The target was a DUF3173 family protein from Streptococcaceae.

Target sequence: MIILVDKNDLMQLTGYSKTQSQNLIRRAKEKLVLEGLDWYKNKAIGRVPILAVEEILGYPIRNDTIEDVEKVG

Starting nanobody, numbered sequentially along its chain: QVQLQESGGGSVQAGGSLKLSCAASGRTDSITNYGWFRQAPGQDREFVATIFKNGRTQYADSVKGRFTISRDNAKNTGYLQMNSLKPEDTAVYYCAAWALFGDDIDSLQSYWGQGTQVTVSS

Modelled complex:
């Protein structure tokens, strides 16, 4: 099960600004494309796997275990 | 650049409490979150807790309910209150801070203290 986050989710999870969160989404998409997931070249995609974000940050940001809760609104 | 200094470690019997402090200096207005990690001899460093600029907290399952992370932005200091300590909590505890300079995620940097020993005897 993959948890996806958008910029608004990242603002709430991290306290980053809107621009910082948008840039984090962009960086996560770039990372995923480099890993072979060409789907993320699509500019319309605004959600990325939370694990890709955590790998960029170097620390966990999710407050629940993945197995217990799906975070989709 | 940011510098971190931990304090508050020591020895305690099982069931006891300790409070760790992490004083930050330098460009502290760029700090987005403080964190605590720990490392027991012969093991990899493991995540303990983090507190974000907005006050949200995250804990490792092994410490949830026993440890409380907090921060005082006026003093540029992060804290870790450790209650109900167990021998398996014995480790060197490292304070970390992450700073983001502006809007560029490539500017994200981590800063680490030198570590403080926590020893919990049975």
């Amino acid at each position: 099960m993959i948890i996806l986050v958008d910029k608004n989710d990242l603002m709430q999870l991290t306290g980053y600004s809107k621009t910082q969160s948008q840039n984090l989404i962009r960086r996560a998409k770039e990372k995923l494309v480099l890993e072979g997931l060409d789907w993320y070249k699509n500019k319309a995609i605004g959600r990325v796997p939370i694990l890709a974000v955590e790998e960029i940050l170097g620390y966990p940001i999710r407050n629940d275990t993945i197995e217990d809760v799906e975070k989709v609104g | 650049q940011v510098q971190l200094q931990e304090s508050g470690g020591g020895s305690v019997q099982a069931g006891g409490s300790l409070k760790l402090s992490c004083a930050a200096s330098g460009r502290t207005d760029s700090i987005t979150n403080y964190g605590w990690f720990r490392q027991a001899p012969g093991q990899d460093r493991e995540f303990v807790a983090t507190i974000f600029k907005n006050g949200r907290t995250q804990y490792a399952d092994s410490v949830k309910g026993r440890f409380t992370i907090s921060r005082d932005n006026a003093k540029n200091t992060g804290y870790l209150q450790m209650n109900s300590l167990k021998p398996e909590d014995t480790a060197v505890y490292y304070c970390a801070a992450w700073a983001l300079f502006g809007d560029d995620i490539d500017s994200l940097q981590s800063y680490w203290g030198q570590g403080t020993q926590v020893t919990v005897s049975s």

All structures and binding outcomes described here were computed from models of the complex, and none was measured.

The T57S mutant was predicted to keep the binding strength of the starting design. Binder T57, in CDR2, only grazed target N63, and serine made no lasting contact. Neighboring Q58 also lost its hydrogen bond to the backbone of target N63, apparently at little cost. The replacement was not kept.

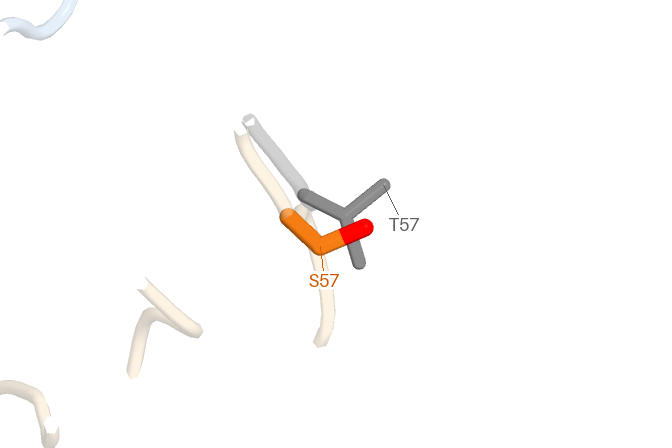
T57S in close-up, with the old side chain gray and the new one orange; target residues, blue in these views, are too distant to be drawn here. Only one of the repeated predictions is pictured each time, with dashes for its possible hydrogen bonds; the description keeps to bonds found in a majority of the models.

The Q58N mutant was classed as affinity-neutral in the prediction. In CDR2, glutamine had hydrogen-bonded to the backbone of target loop residues R62 and N63, whereas the shorter asparagine reached only R62. The bond to N63 again seemed dispensable, and the starting design remained the best so far.

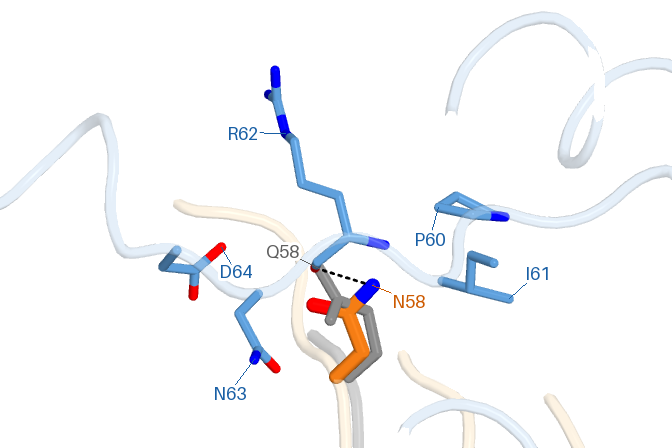
Q58N with target residues P60 to D64.

Q58V was a probable improvement in modelled binding. Valine gave up the side-chain hydrogen bonds and instead lay against target P60, I61, R62 and N63. The backbone of binder T57 gained a hydrogen bond to target N63, although D103 in CDR3 lost its packing against target Q20. A compact, nonpolar side chain may have fitted this loop better than a flexible amide. The mutant became the best design so far.

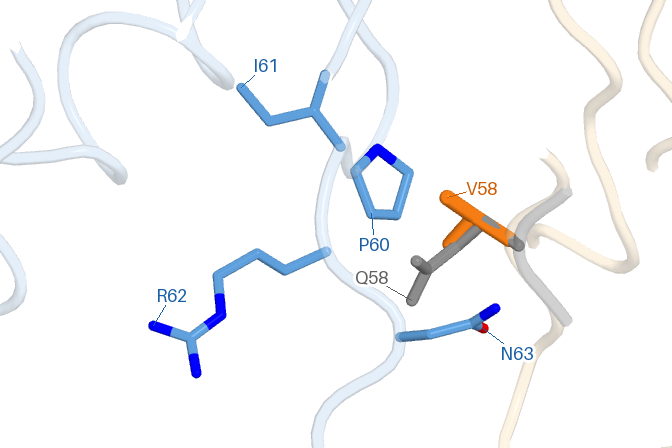
Q58V with target residues P60 to N63.

Combining T50A and R56T in CDR2 was predicted to be unfavorable. Alanine lost the faint contact that T50 had made with target P60. R56 had rested against target L13 and hydrogen-bonded to the backbone of L13 and I61, but threonine only brushed Q12, L13 and N63. The bond from binder T57 to target N63 also disappeared. The cost could not be assigned to either replacement, and both were dropped.

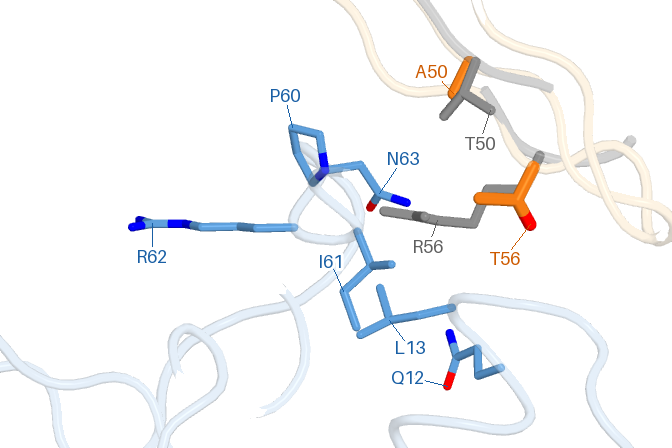
R56T and T50A with target Q12, L13 and P60 to N63.

The mutant carrying Y59K and L108P was predicted to bind far more weakly than the best design so far. In CDR2, the binder's own Y59 had made a backbone hydrogen bond to target N63, which lysine scarcely reached. In CDR3, proline lost the hydrophobic contact of L108 with target L57, and binder N54 came away from target G15. Proline restricts the backbone and may have distorted CDR3, but its effect was not tested separately. Neither replacement was kept.

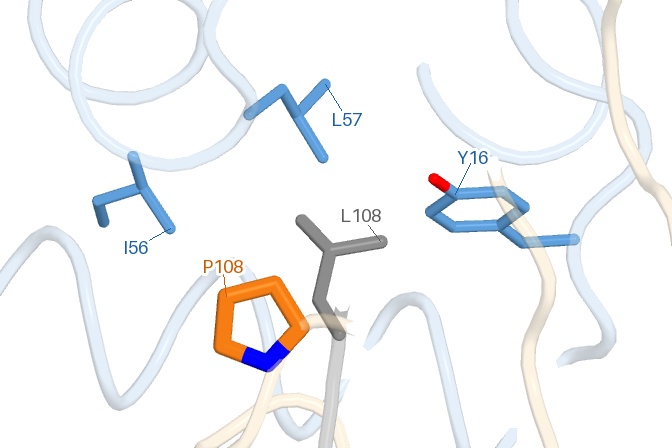
L108P with target Y16, I56 and L57.

The F52Y and W98R double mutant was classed as affinity-reducing in the prediction. In CDR2, F52 had lain against target T14, Y59 and I61; tyrosine lost Y59 but hydrogen-bonded to the backbone of P60. In CDR3, arginine preserved the packing of W98 against target Y59 and added bonds to the backbone of I56 and L57. Binder F37 and T50 gained contact with target Y59, and K53 with G15, while N33 lost its packing against Y59 and R56 its bond to L13. Burying polar groups may have cost more than the new bonds repaid, and the pair was discarded.

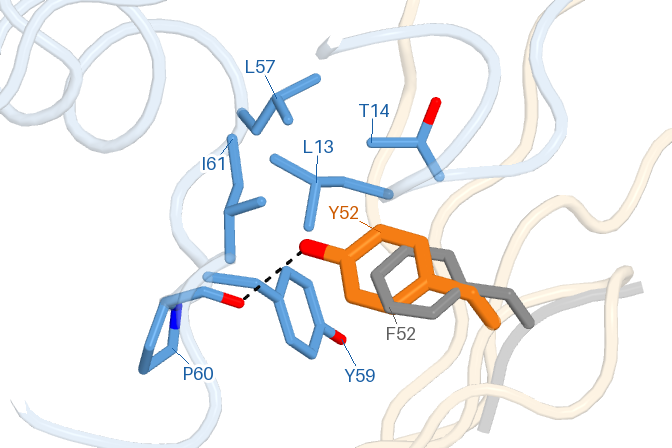
F52Y with target L13, T14, L57 and Y59 to I61.

F52A alone was a probable improvement in modelled binding. Alanine surrendered the ring's contacts with target Y59 and I61 and only grazed T14. In CDR3, however, W98 gained a hydrogen bond to the backbone of target L57, and D103 regained its contact with target Q20. The ring may have been crowding the interface, so that its removal let other residues settle. This mutant, carrying Q58V and F52A, became the best design so far.

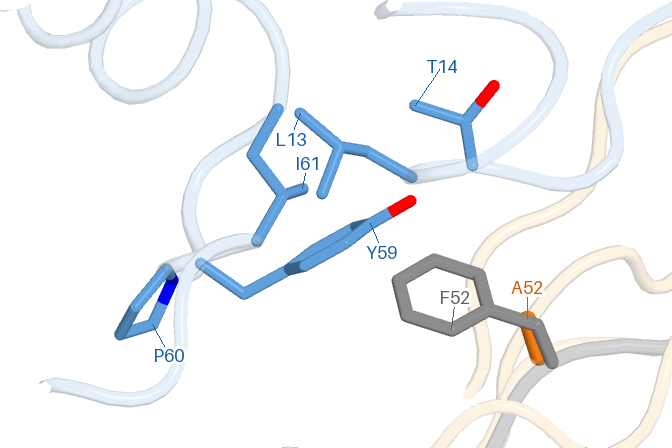
F52A with target L13, T14 and Y59 to I61.

The reversion V58Q was predicted to be unfavorable. Glutamine hydrogen-bonded to the backbone of target I61 and R62 and lay against both, but lacked valine's contacts with P60 and N63. Binder R56 also lost its bond to target I61. Valine was thus preferred with either phenylalanine or alanine at binder position 52, and it was retained.

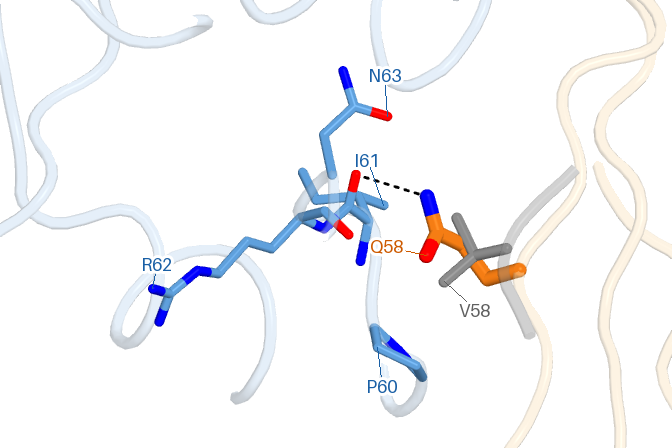
V58Q with target residues P60 to N63.

With N33G and R56L together, the interaction was predicted to lose much of its strength relative to the best design so far. N33, in CDR1, had both touched and hydrogen-bonded to target Y59, and glycine did neither. Leucine kept the contact of R56 with target L13, but lost its bond to the I61 backbone and the salt bridge it made with D68 in this design. New packing of binder T50 against target Y59, and of A52 against T14, did not compensate. Glycine may have loosened CDR1, although the replacements were not separated. Both were dropped.

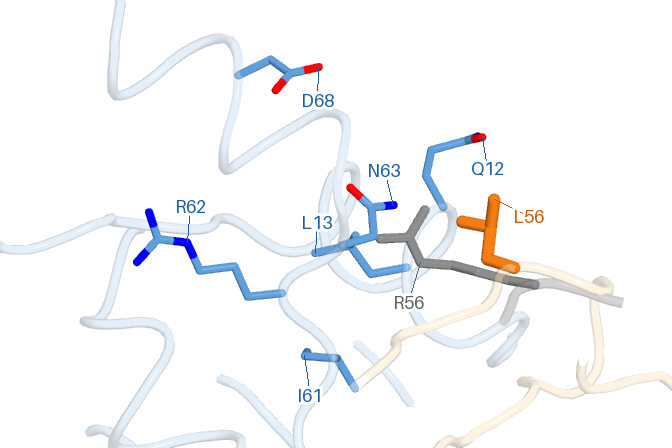
R56L with target Q12, L13, I61 to N63 and D68.

The W98F mutant was classed as affinity-neutral in the prediction. Phenylalanine could not make tryptophan's hydrogen bond to the backbone of target L57, but it still covered target Y59 and also touched G58. Either aromatic ring appeared adequate against this loop, and tryptophan stayed.

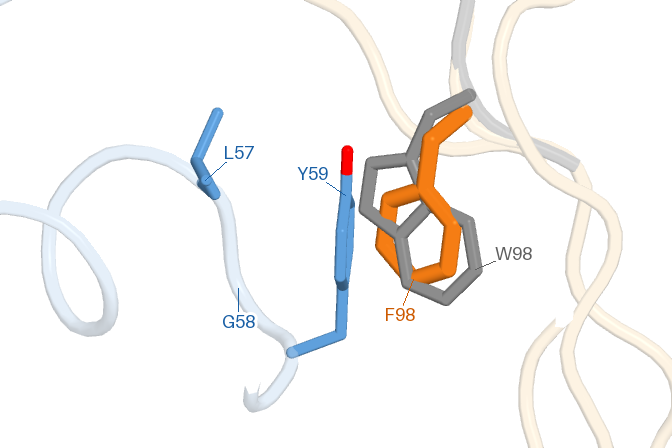
W98F with target L57, G58 and Y59.

D106Y, in CDR3, probably made no difference to modelled binding. Aspartate had formed a salt bridge with R27 on a target helix, whereas tyrosine lay against R27 and hydrogen-bonded to E30. The backbone of binder I105 gained a bond to target R27, while D103 lost its packing against Q20. These exchanges seemed to balance, suggesting that the charge pair was replaceable. The mutant was not carried forward.

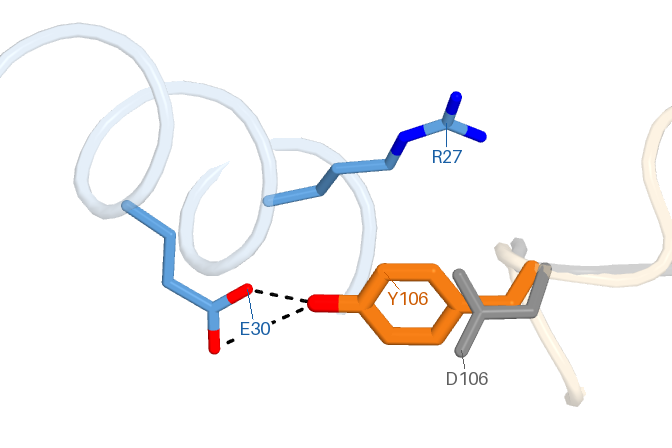
D106Y with target R27 and E30.

T50V was predicted to be unfavorable. Threonine had only brushed target Y59 and P60, while valine pressed against Y59, and binder I105 gained contact with target Y16. The added contacts did not explain the result. Since valine is close to threonine in shape, the hydroxyl may have mattered, perhaps within the nanobody itself. Threonine was retained.

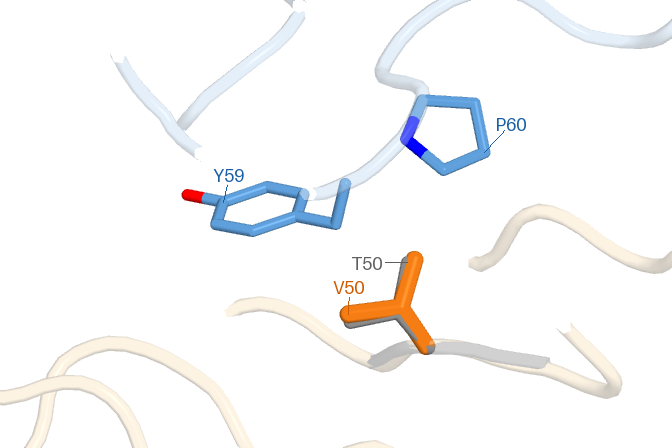
T50V with target Y59 and P60.

The T50I mutant was predicted to bind more weakly than the best design so far. Like valine, isoleucine turned threonine's faint contact into firmer packing against target Y59, without benefit. Every mutant that removed this hydroxyl had fared worse, which was consistent with a preference for a small polar residue. The replacement was discarded.

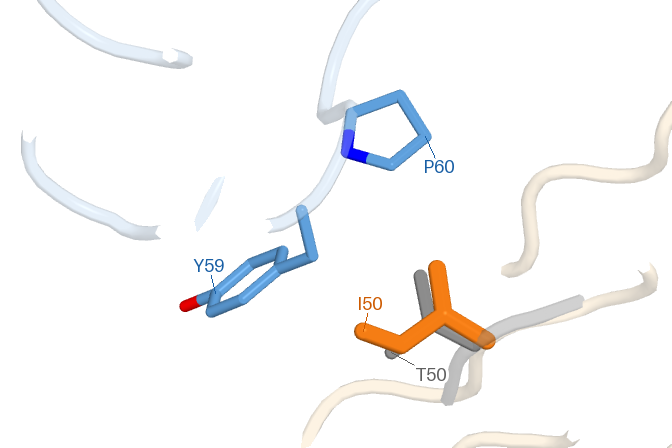
T50I with target Y59 and P60.

The I105A mutant was classed as affinity-reducing in the prediction. From CDR3, isoleucine had spread across N23, L24 and R27 on a target helix, whereas alanine reached only L24 and R27. A new salt bridge between binder D104 and target R26 did not make up the difference. The larger hydrophobic side chain probably covered this surface better, and it was kept.

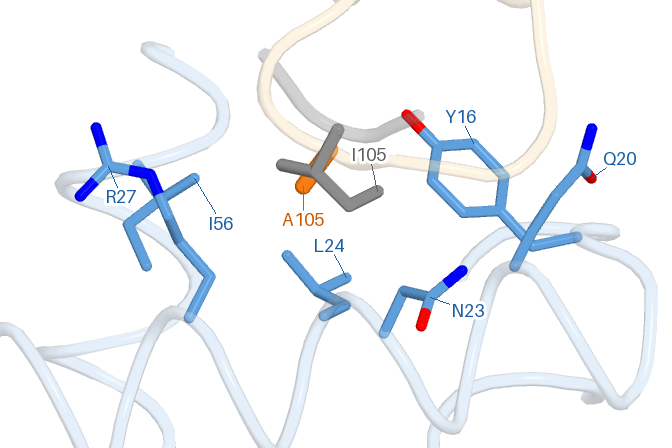
I105A with target Y16, Q20, N23, L24, R27 and I56.

R56E probably left modelled binding about unchanged. Glutamate lost arginine's packing against target L13, its bond to the I61 backbone and its salt bridge with D68, and merely skimmed Q12, L13 and N63. Tolerance of this charge reversal suggested that those contacts contributed little overall. It also cast doubt on blaming position 56 for the earlier losses with T50A and N33G. Arginine remained in place.

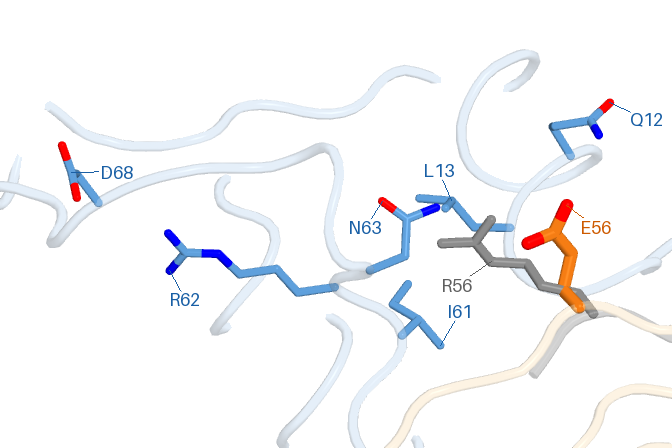
R56E with target Q12, L13, I61 to N63 and D68.

A52R was predicted to be strongly unfavorable. Where alanine had hardly reached target T14, arginine lay against T14 and I61 and hydrogen-bonded to the backbone of L13 and P60. Binder R56 meanwhile lost its bond to target I61. As with the aromatic residues at this position, more contact did not mean better predicted binding. Crowding, perhaps compounded by a buried charge, was a plausible cause, and alanine was retained.

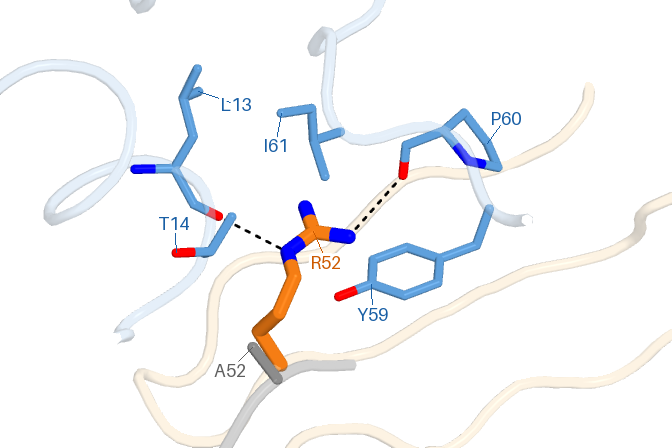
A52R with target L13, T14 and Y59 to I61.

The T32V mutant was predicted to match the binding strength of the best design so far. In CDR1, threonine and valine both rested against target loop residue Y16, which binder I105 now touched as well. Unlike the hydroxyl at position 50, this one seemed unimportant. The replacement was not adopted.

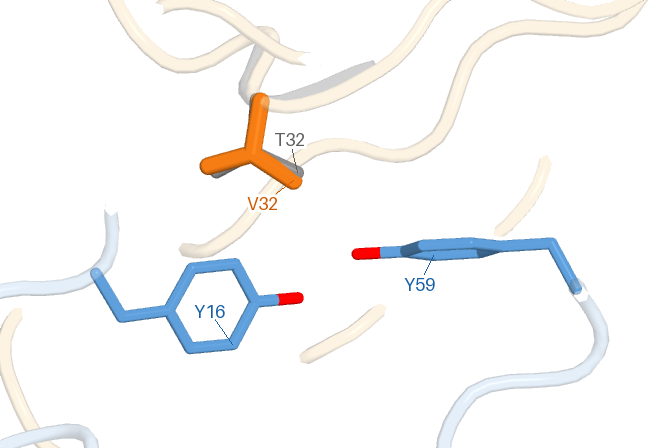
T32V with target Y16 and Y59.

The N33A and G102S double mutant was classed as affinity-enhancing in the prediction. Alanine lost asparagine's hydrogen bond to target Y59 but, unlike glycine, stayed against the ring. In CDR3, serine lost the backbone bond that G102 had made to target Q20, and neighboring D103 gained a bond to Q20. Binder T50 and A52 settled against target Y59 and T14, respectively, while V58 lost contact with P60. The fit may have become closer overall, although neither replacement could be credited alone. Both entered the best design so far.

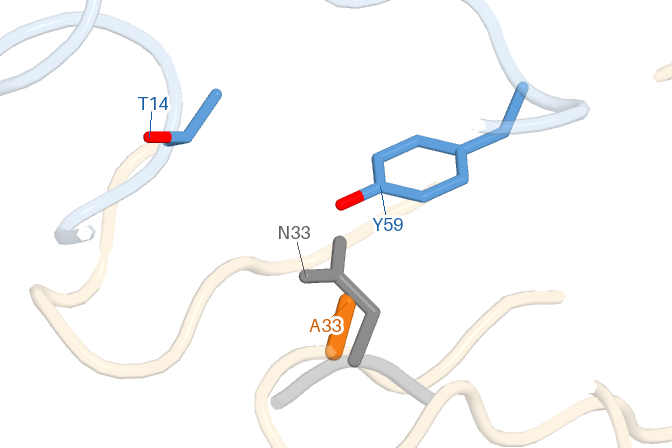
N33A with target T14 and Y59.

R56K with D104Y probably made no difference to modelled binding. Lysine kept arginine's contact with target L13 but lost the bond to the I61 backbone. In CDR3, tyrosine lay against target N23, which aspartate had only grazed, while binder I105 lost its contact there. Binder V58 regained target P60, and the binder's Y59 formed a backbone bond to target N63. Gains and losses appeared to cancel, and the pair was not kept.

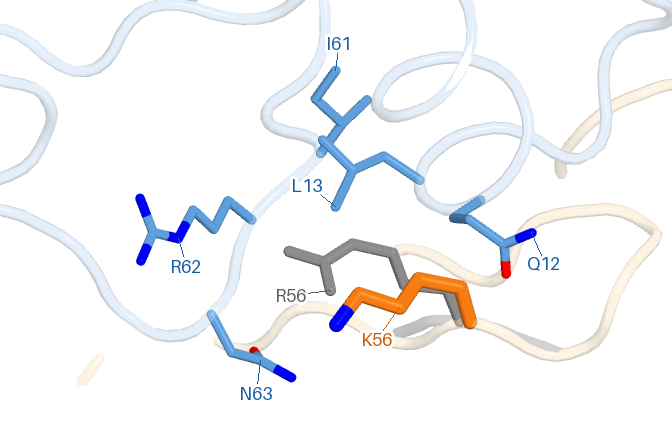
R56K with target Q12, L13 and I61 to N63.

The best design overall carried N33A, F52A, Q58V and G102S. It was predicted to bind far better than the starting nanobody, and its interface was modelled with confidence.

Final sequence: QVQLQESGGGSVQAGGSLKLSCAASGRTDSITAYGWFRQAPGQDREFVATIAKNGRTVYADSVKGRFTISRDNAKNTGYLQMNSLKPEDTAVYYCAAWALFSDDIDSLQSYWGQGTQVTVSS

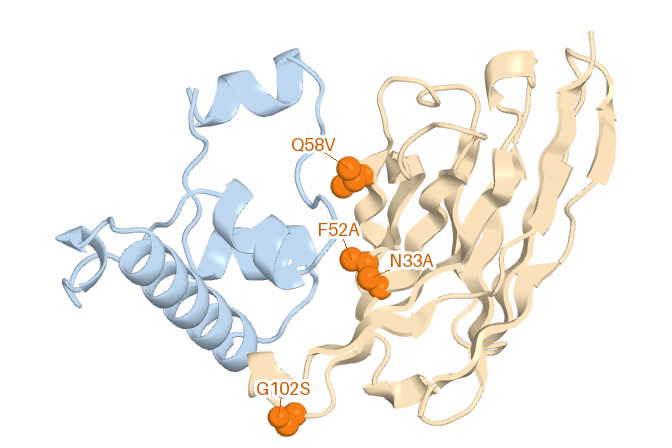
The whole final complex, with the target pale blue, the binder pale orange and the side chains that differ from the start shown as orange spheres.

Against this target, the predictions favored close packing over additional hydrogen bonds. The clearest preferences were for alanine at binder position 52 beside target T14, valine at 58 along the I61 to N63 loop, and isoleucine rather than alanine at 105 against N23, L24 and R27. Target Y59 was best surrounded by threonine at 50, an aromatic ring at 98 and alanine at 33, the last supported only in combination with serine at 102. Binder L108 against target L57, L100 against Y16 and Q20, and D103 against T19, Q20 and N23 also contributed contacts, but none was varied alone. Positions 32, 56, 57 and 106 tolerated the single replacements tried, even those that removed a salt bridge. The predictions argued against bulk or positive charge at 52, a return to glutamine at 58 and purely hydrophobic residues at 50. Glycine at 33 and proline at 108 also warranted caution, although each appeared only in a double mutant.